Nanobody mutations at the surface of an ASCH domain protein

The starting design is a nanobody (VHH) directed at an ASCH domain-containing protein from Alphaproteobacteria.

Target sequence: MVSCNFKKRFAEPILAGTKAQTIRANRKRHARPGELTHLFTGMRTKYCRRLGVSVCIEATPIRMDLRQGVVFCNDGWIRSQEDLDAFAVRDGFGCWDELVAFWAAEHPGIDEFDGMLIRWQPLVAADPLAIAGAAA

Starting nanobody sequence: EVQLLESGGGLVQPGGSLRLSCAASGRTGFIPYMAWFRQAPGKERELVSEIDYFGKTKYADSVKGRFTISRDNSKNTLYLQMNSLKPEDTAVYYCNAITVVDREEIDYWGQGTLVTVSS

Computed backbone of the complex, before any changes:
Amino acid sequence: MVSCNFKKRFAEPILAGTKAQTIRANRKRHARPGELTHLFTGMRTKYCRRLGVSVCIEATPIRMDLRQGVVFCNDGWIRSQEDLDAFAVRDGFGCWDELVAFWAAEHPGIDEFDGMLIRWQPLVAADPLAIAGAAA
Amino acid sequence: EVQLLESGGGLVQPGGSLRLSCAASGRTGFIPYMAWFRQAPGKERELVSEIDYFGKTKYADSVKGRFTISRDNSKNTLYLQMNSLKPEDTAVYYCNAITVVDREEIDYWGQGTLVTVSS
């Protein structure tokens, strides 16, 4: 079991299933495919909110070059504006430029980042007809 | 700008081994793909093996099981271990690095190193 904490802004995209991935710094242990991932905001505070639990479906190395606008991951290059925007949306942003601005604020002076891309099965409502509302 | 310098070529008998190296220098930064190509006399240049930044490899069918590509990202150095060499492996071997500048792919090539497999 692995717990992931998110900023409050990501609660709605995670619950809606439009965000089902996160990019984390390398550490000793990340979620592995098949493991449960518990999703929170405000973890270790009195405002802690559990958004849900889902199965990790991918945990792979990723490198981002924020200066050039290139992402390299297991699936290869992401470098066209269209593909970068789609990647940013899956990470919970409106577009690539918004993701870049967010990273610049959170990690000043870091133009290149090596880490781990973690994807989980998008959260779904407990509806008997199975709602396929999650997007990649 | 990236400069590539190959080394390790030479003359070897069939069944022998050689280890090629390629040192990348200059503004190397992030190099997502590195590869070995070869060109035998009278033939077109062909891919021998490719390796990405995370260590994922591809091999030409003719060298699978005999050649091993590897890279050291901290030194920006590419290697090719060539075992069980055959006369048909005789060629000039070229180091290739592929990066992206302004979202366009840019290829860099070394000058080549000669490998001769002869009895």

Residues are numbered sequentially along each chain, not by an antibody scheme. Every structure and outcome here comes from computational prediction rather than laboratory measurement.

The nanobody sits against a group of target strands and their neighboring loops. In CDR1, Phe30, Pro32 and Tyr33 gather around the target's Phe72 and Trp77. In CDR2, Tyr53 hydrogen-bonds to the target's Arg63 and Asp114, while Phe54 lies against its Pro61, Ile62, Phe72 and Cys73. In CDR3, Val100 touches the target's Val70, Trp77 and Arg79, Arg103 hydrogen-bonds to its Gly69 backbone and Gln81, and Glu105 forms a salt bridge with its Arg79. Each mutant is made from the running best, initially this design, and compared with it.

What happens when F30Y adds a hydroxyl to a CDR1 ring? The mutation is predicted to be deleterious. The binder's Phe30 rests against the target's Arg63, Phe72 and Trp77, but with tyrosine no reliable binding pose emerges. The hydroxyl may be hard to accommodate among these side chains, so Phe30 stays.

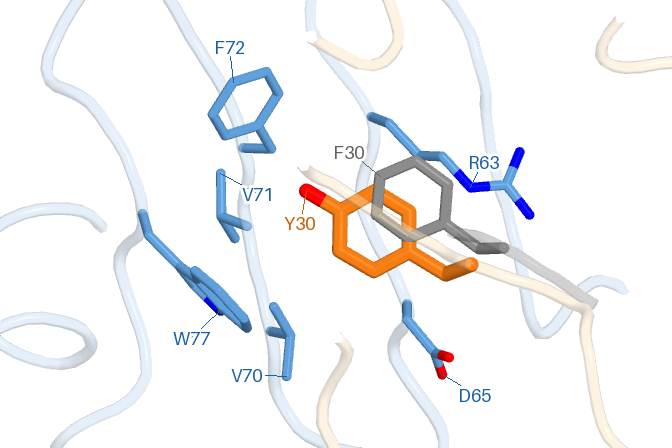
F30Y near target Arg63, Phe72 and Trp77, with the old side chain in gray, the new one in orange and target residues in blue. Each close-up shows one of several predicted models, with close polar atoms joined by dashes; only those that persist from model to model count as bonds in the text.

How does K56N, in CDR2, fare? Its predicted effect is neutral. The binder's Lys56 only grazes the target's Asn74, and the shorter, uncharged asparagine makes no consistent contact. There seems to be little to lose here in this pose, and the running best is unchanged.

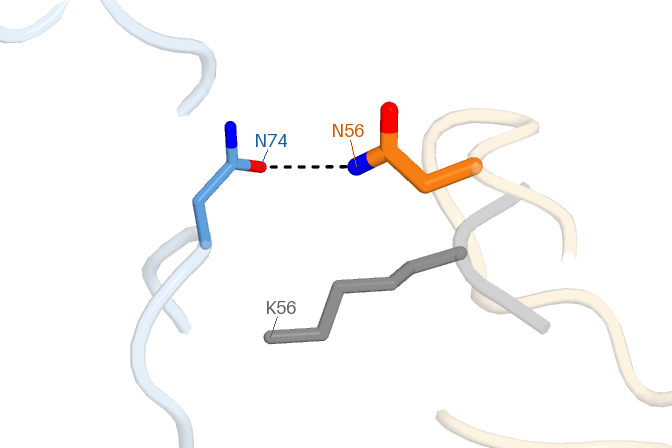
K56N beside target Asn74.

What does D102H do in CDR3? This mutant is predicted to be neutral. The binder's Asp102 scarcely reaches the target's Gln68, whereas His102 hydrogen-bonds to it through its own backbone. The added bond brings no clear advantage, and the mutation is not kept.

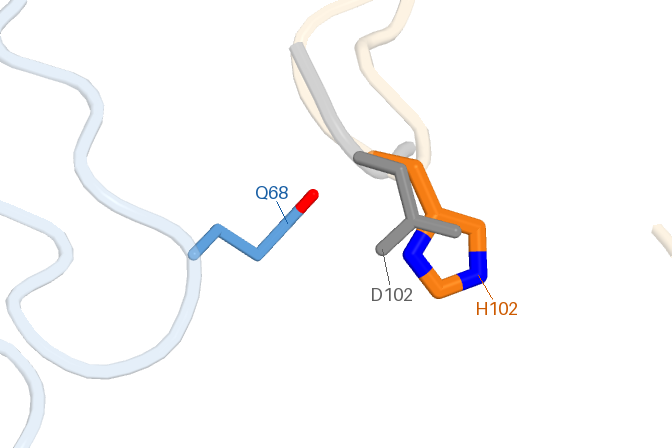
D102H beside target Gln68.

What comes of combining Y33K in CDR1 with D102N and I106V in CDR3? Together they are predicted to be beneficial. The binder's Tyr33 lies against the target's Phe72 and Trp77; Lys33 keeps the Phe72 contact and hydrogen-bonds to the backbone of the target's Asp75, as suits a long chain tipped with an amine. Asn102 gains a backbone hydrogen bond to the target's Gln68, and position 106 makes no lasting contact before or after. The binder's Glu105 loses its salt bridge. This mutant cannot show which mutation deserves the credit, and all three enter the running best.

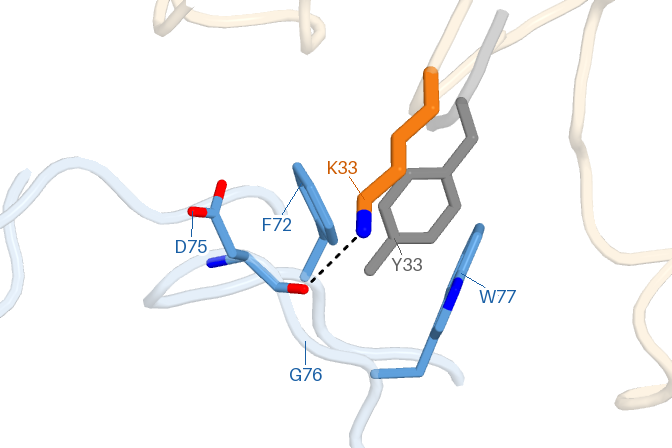
Y33K with target Phe72, Asp75, Gly76 and Trp77.

What is the effect of R103L in CDR3? It is predicted to be strongly deleterious. The binder's Arg103 lies along the target's Arg79 and hydrogen-bonds to its Gln81 and the backbone of its Gln68 and Gly69. Its own backbone also bonds to the target's Gln68 and Arg79. Leucine has no side-chain donors, which probably explains why the mutant finds no convincing pose. Arg103 is retained.

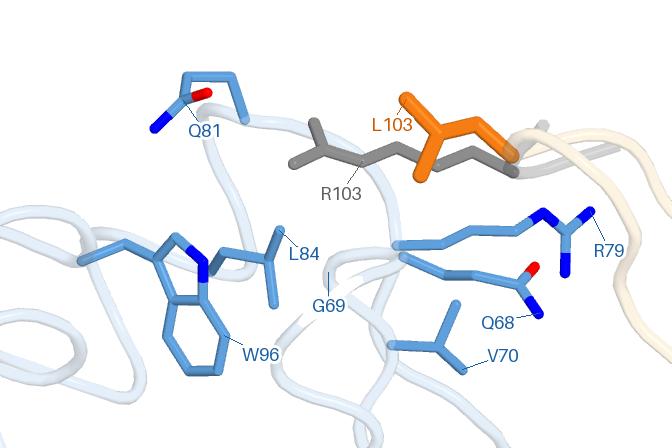
R103L among target Gln68, Gly69, Arg79 and Gln81.

How does the design respond to F54H in CDR2? The prediction is a deleterious change. The binder's Phe54 covers the target's Pro61, Ile62, Arg63 and Phe72, and with histidine the nanobody cannot be placed with confidence. A smaller, more polar ring is probably a poorer match for this largely nonpolar patch, and Phe54 remains.

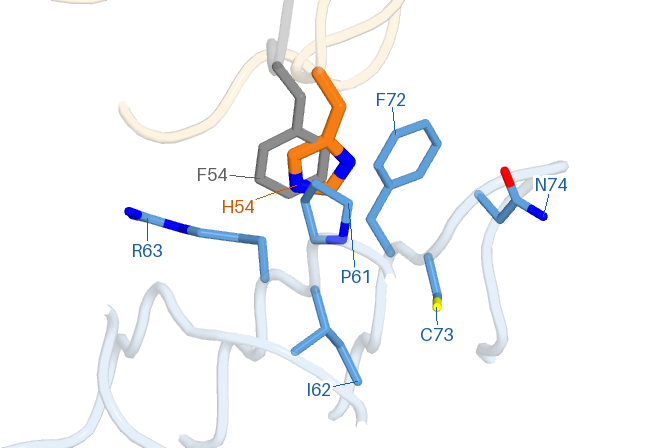
F54H near target Pro61, Ile62, Arg63 and Phe72.

What follows from D52F, also in CDR2? This mutation is predicted to be beneficial. The binder's Asp52 touches the target's Phe72 but sits near another negative charge, the target's Asp75. Phe52 instead spreads across the target's Asn74, Asp75, Gly76 and Trp77. Other binder residues adjust: Lys33 moves from Phe72 to Trp77, Ile98 gains contact with Trp77, Lys56 settles against Asn74, and Tyr53 loses its hydrogen bonds to Arg63 and Asp114. Relief of charge repulsion and a broad ring against the loop may both contribute. D52F joins the running best.

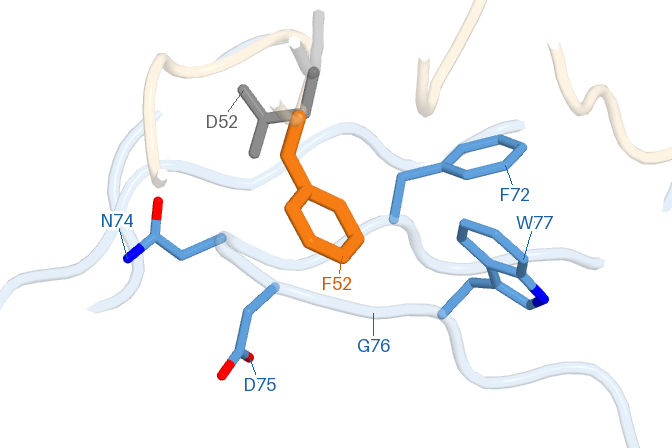
D52F with target Phe72, Asn74, Asp75, Gly76 and Trp77.

What if F52L puts leucine at that position? A strongly deleterious effect is predicted. The binder's Leu52 touches the target's Phe72 and Asp75 but gives up the ring's contacts with Asn74, Gly76 and Trp77. The binder's Lys33 also leaves Trp77, its Lys56 leaves Asn74, and its Val100 loses a backbone bond to Gln68. Regaining the bond from its Tyr53 to the target's Asp114 does not compensate. Leucine is also uncharged and hydrophobic, so the ring's size and flat shape appear to matter. Phe52 stays.

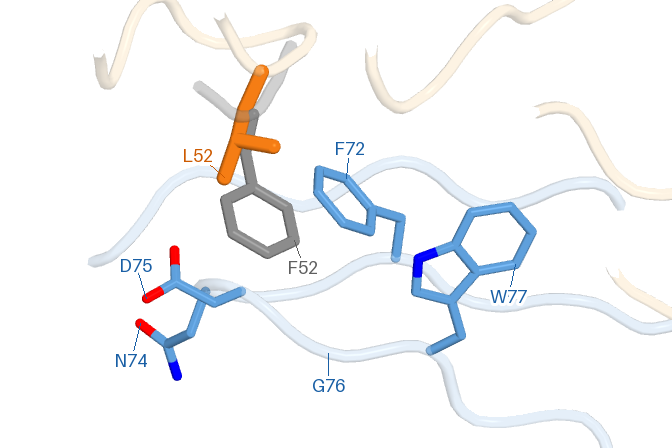
F52L with target Phe72, Asn74, Asp75, Gly76 and Trp77.

How does I98L, an exchange of isomers in CDR3, turn out? It is predicted to be deleterious and is not kept. Both side chains touch the target's Trp77, although in the mutant the binder's Phe52 loses contact with the target's Asn74. Different branching may disturb the local fit, but the contacts offer no clear explanation.

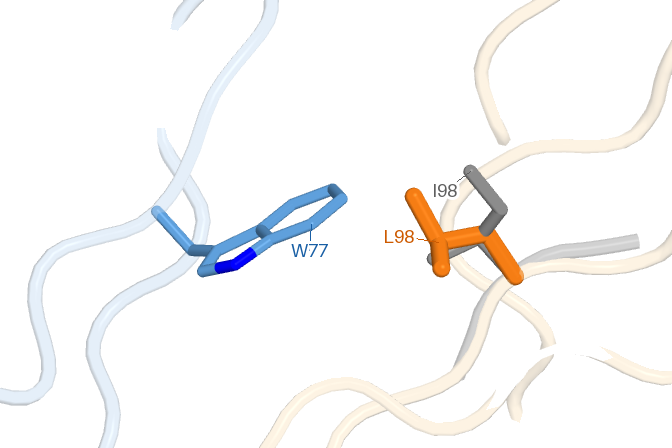
I98L beside target Trp77.

What does P32T do to CDR1? The mutant is predicted to be strongly deleterious. The binder's Pro32 nestles against the target's Phe72 and Trp77, and threonine yields no dependable pose. Proline offers a nonpolar ring to these aromatic side chains and also restricts the backbone, so its loss may cost both fit and loop shape. Pro32 is retained.

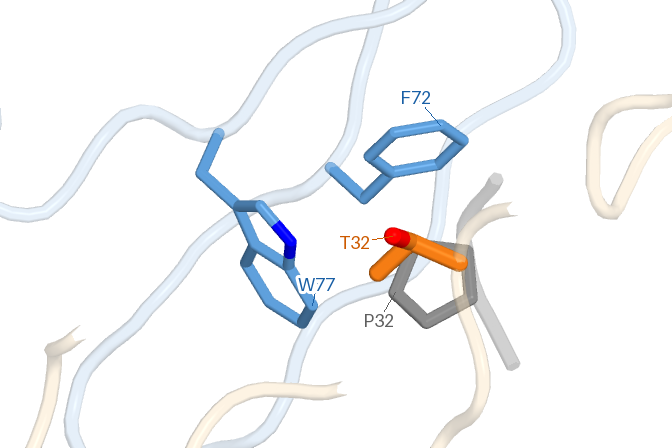
P32T beside target Phe72 and Trp77.

What happens when F54V, I98F and R103M are made together? The combination is predicted to be strongly deleterious, and none of it is carried forward. In the binder, valine shrinks the side chain covering the target's Pro61, Ile62, Arg63 and Cys73, phenylalanine adds bulk beside its Trp77, and methionine removes the donors that reach its Gln68, Gly69 and Gln81. No trustworthy pose results, and the harm cannot be assigned to any one mutation.

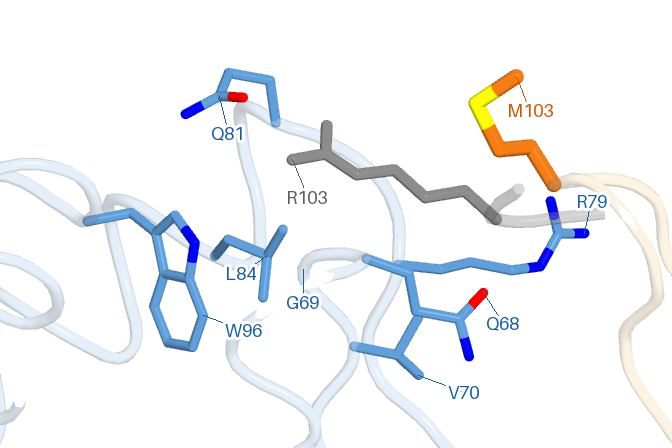
R103M, with the mutant laid onto the earlier design's pose, near target Gln68, Gly69, Arg79 and Gln81.

What is the result of reversing a CDR3 charge with E105K? The predicted effect is strongly deleterious. In the running best, the binder's Glu105 again forms a salt bridge with the target's Arg79, and it both touches and hydrogen-bonds to the target's Trp77. Lysine leaves the pose unresolved, plausibly because it brings a positive charge up to the arginine. Glu105 stays.

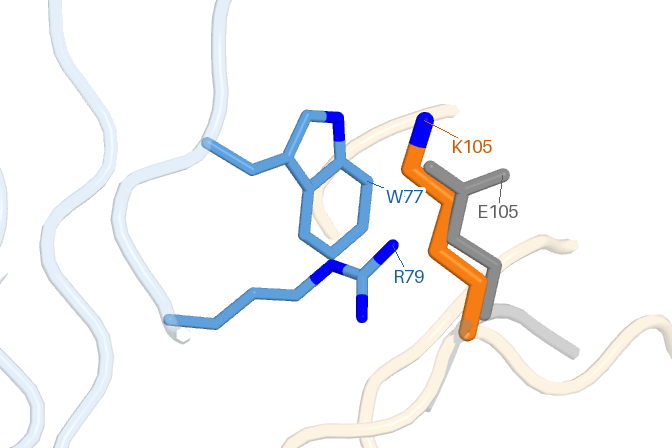
E105K beside target Trp77 and Arg79.

How does K56P fare in CDR2? It is predicted to be beneficial. The binder's Lys56 now lies against the target's Asn74 and Asp75, forming a salt bridge with the latter. Pro56 touches both without the charge. The binder's Arg103 gains a backbone hydrogen bond to the target's Gln68, while its Phe52 loses contact with Asn74. Proline may steady CDR2 enough to outweigh the lost salt bridge, although the contacts alone do not establish this. K56P enters the running best.

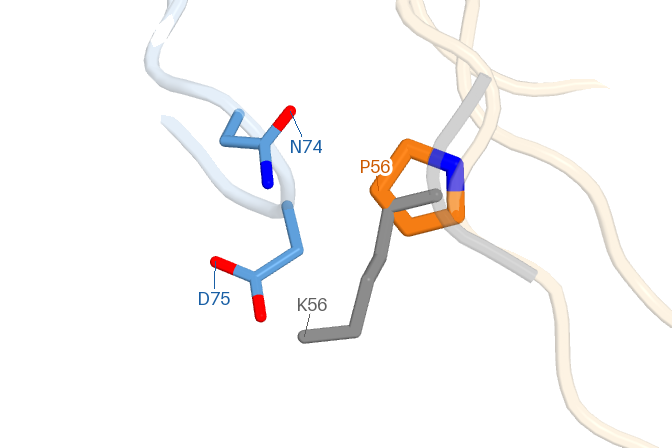
K56P beside target Asn74 and Asp75.

What happens when K33Y restores the starting residue in CDR1? The reversal is predicted to be deleterious. Either side chain touches the target's Trp77, but with tyrosine the binder's Phe54 loses contact with the target's Asn74, and its Arg103 loses the backbone bond to Gln68. A slim, flexible chain may fit this setting better than a ring, and its charge may suit the nearby target Asp75. Lys33 is kept.

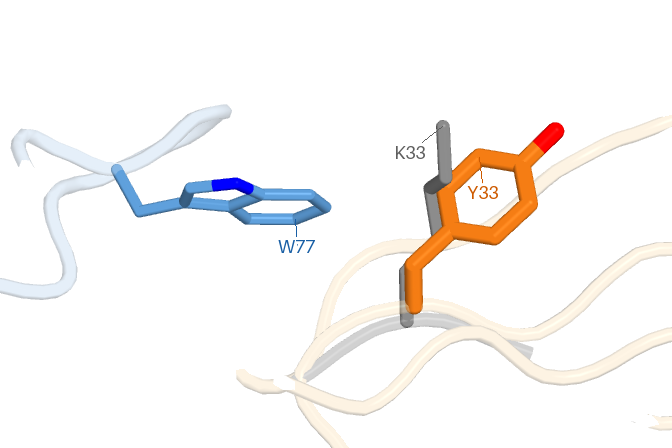
K33Y beside target Trp77.

What does F54I do in CDR2? This mutation is predicted to be strongly deleterious. The binder's Ile54 still touches the target's Pro61, Ile62 and Phe72 and adds Arg63, but misses Cys73 and Asn74, which the phenyl ring reaches. The binder's Pro56 also loses Asn74. Taken with the histidine mutant, this suggests that the site needs a side chain that is both broad and nonpolar. Phe54 remains.

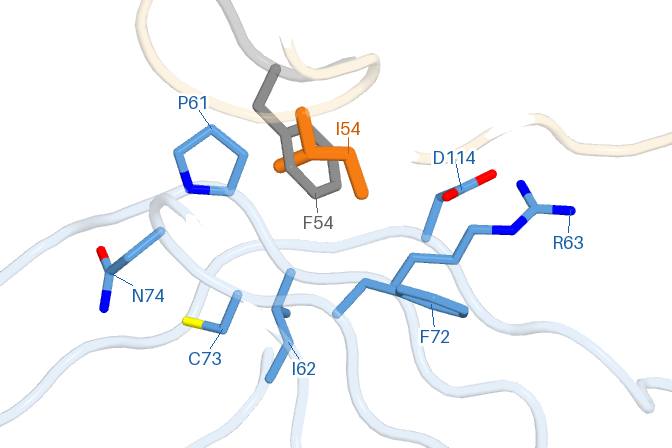
F54I with target Pro61, Ile62, Arg63, Phe72, Cys73 and Asn74.

How do F30W, F52Y and R103Q perform together? They are predicted to be deleterious as a set. The binder's Trp30 keeps the contacts with the target's Arg63 and Phe72. Its Tyr52 stays on the target's Asp75 and Trp77, adding contact with Gly76 and a hydrogen bond to the Asp75 backbone. Its Gln103 preserves much of the hydrogen bonding around the target's Gln68, Gly69 and Arg79, but loses the bond to Gln81 and the packing against Gly69 and Arg79. Glutamine's shorter reach could be responsible, but the effects are not separated. The running best stands.

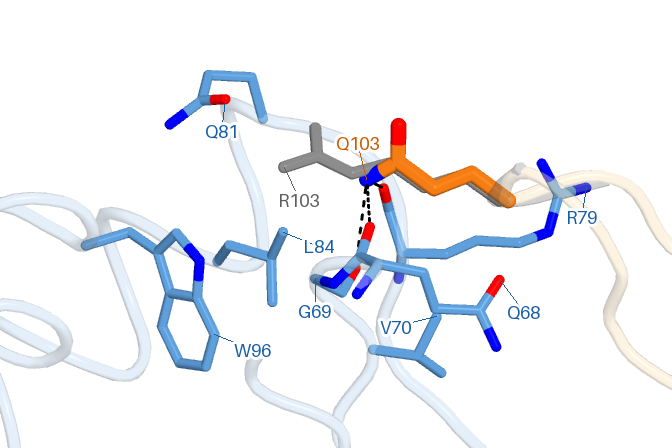
R103Q among target Gln68, Gly69, Arg79 and Gln81.

What if E105S places a small polar residue in CDR3? The change is predicted to be neutral. The binder's Ser105 only brushes the target's Trp77 and Arg79, giving up glutamate's hydrogen bond and salt bridge. Those interactions therefore seem dispensable, and the harm from lysine more likely reflects the added positive charge or length. The running best keeps Glu105.

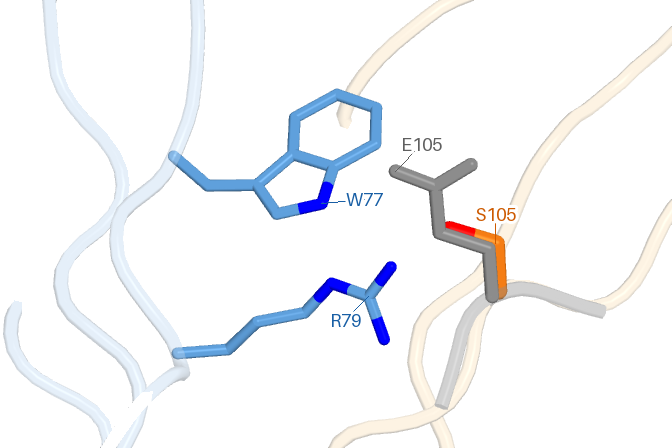
E105S beside target Trp77 and Arg79.

How does P32E turn out in CDR1? It is predicted to be strongly deleterious and is not kept. Glutamate puts a charge where the binder's Pro32 meets the target's Phe72 and Trp77, and no credible pose is found. Since uncharged threonine also fares badly, losing proline's ring is the likelier common cause.

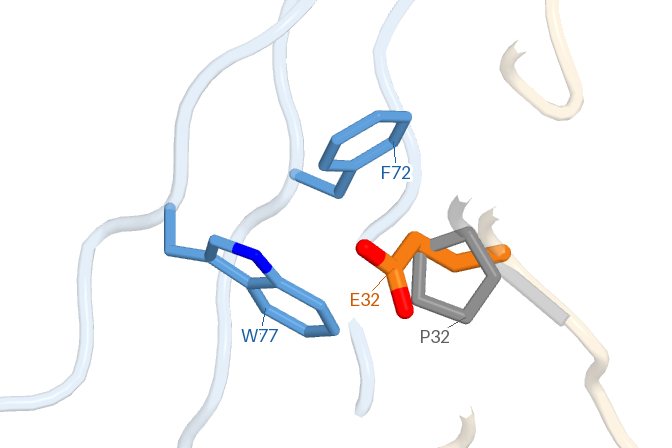
P32E beside target Phe72 and Trp77.

The best design overall carries Y33K, D52F, K56P, D102N and I106V. Together these are predicted to be strongly beneficial relative to the start, and the interface is modelled with confidence.

Final nanobody sequence: EVQLLESGGGLVQPGGSLRLSCAASGRTGFIPKMAWFRQAPGKERELVSEIFYFGPTKYADSVKGRFTISRDNSKNTLYLQMNSLKPEDTAVYYCNAITVVNREEVDYWGQGTLVTVSS

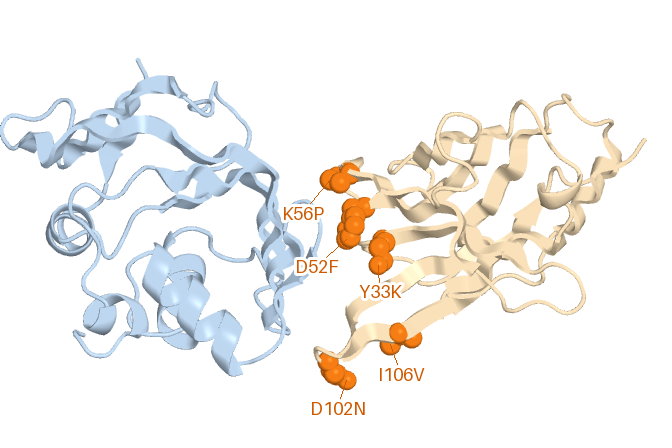
The whole final complex, with the target in pale blue, the binder in pale orange and side chains that differ from the start as orange spheres.

The predictions favor a binder that fits closely around the target's Phe72 and Trp77, using Phe30, Pro32, Lys33, Ile98 and Val100. Proline at binder position 32 appears especially important. Even modest changes, such as tyrosine at 30 or leucine at 98, are disfavored, and lysine is preferred to tyrosine at 33 in the improved design.

In CDR2, the predictions favor phenylalanine at 54, over the target's Pro61, Ile62 and Phe72 to Asn74, and phenylalanine at 52, against its Asp75 and Trp77. The branched aliphatic replacements tried at these positions are best avoided, as are histidine at 54 and aspartate at 52. Proline at 56 suits the target's Asn74 and Asp75 loop.

In CDR3, the predictions favor arginine at 103, a long hydrogen-bond donor that reaches the target's Gln68 and Gly69 backbone and its Gln81. Binder position 105 accepts glutamate or serine, but lysine beside the target's Arg79 is strongly disfavored. Across this surface, side-chain shape and the hydrogen bonds of binder Arg103 appear to matter more to predicted binding than the salt bridges do.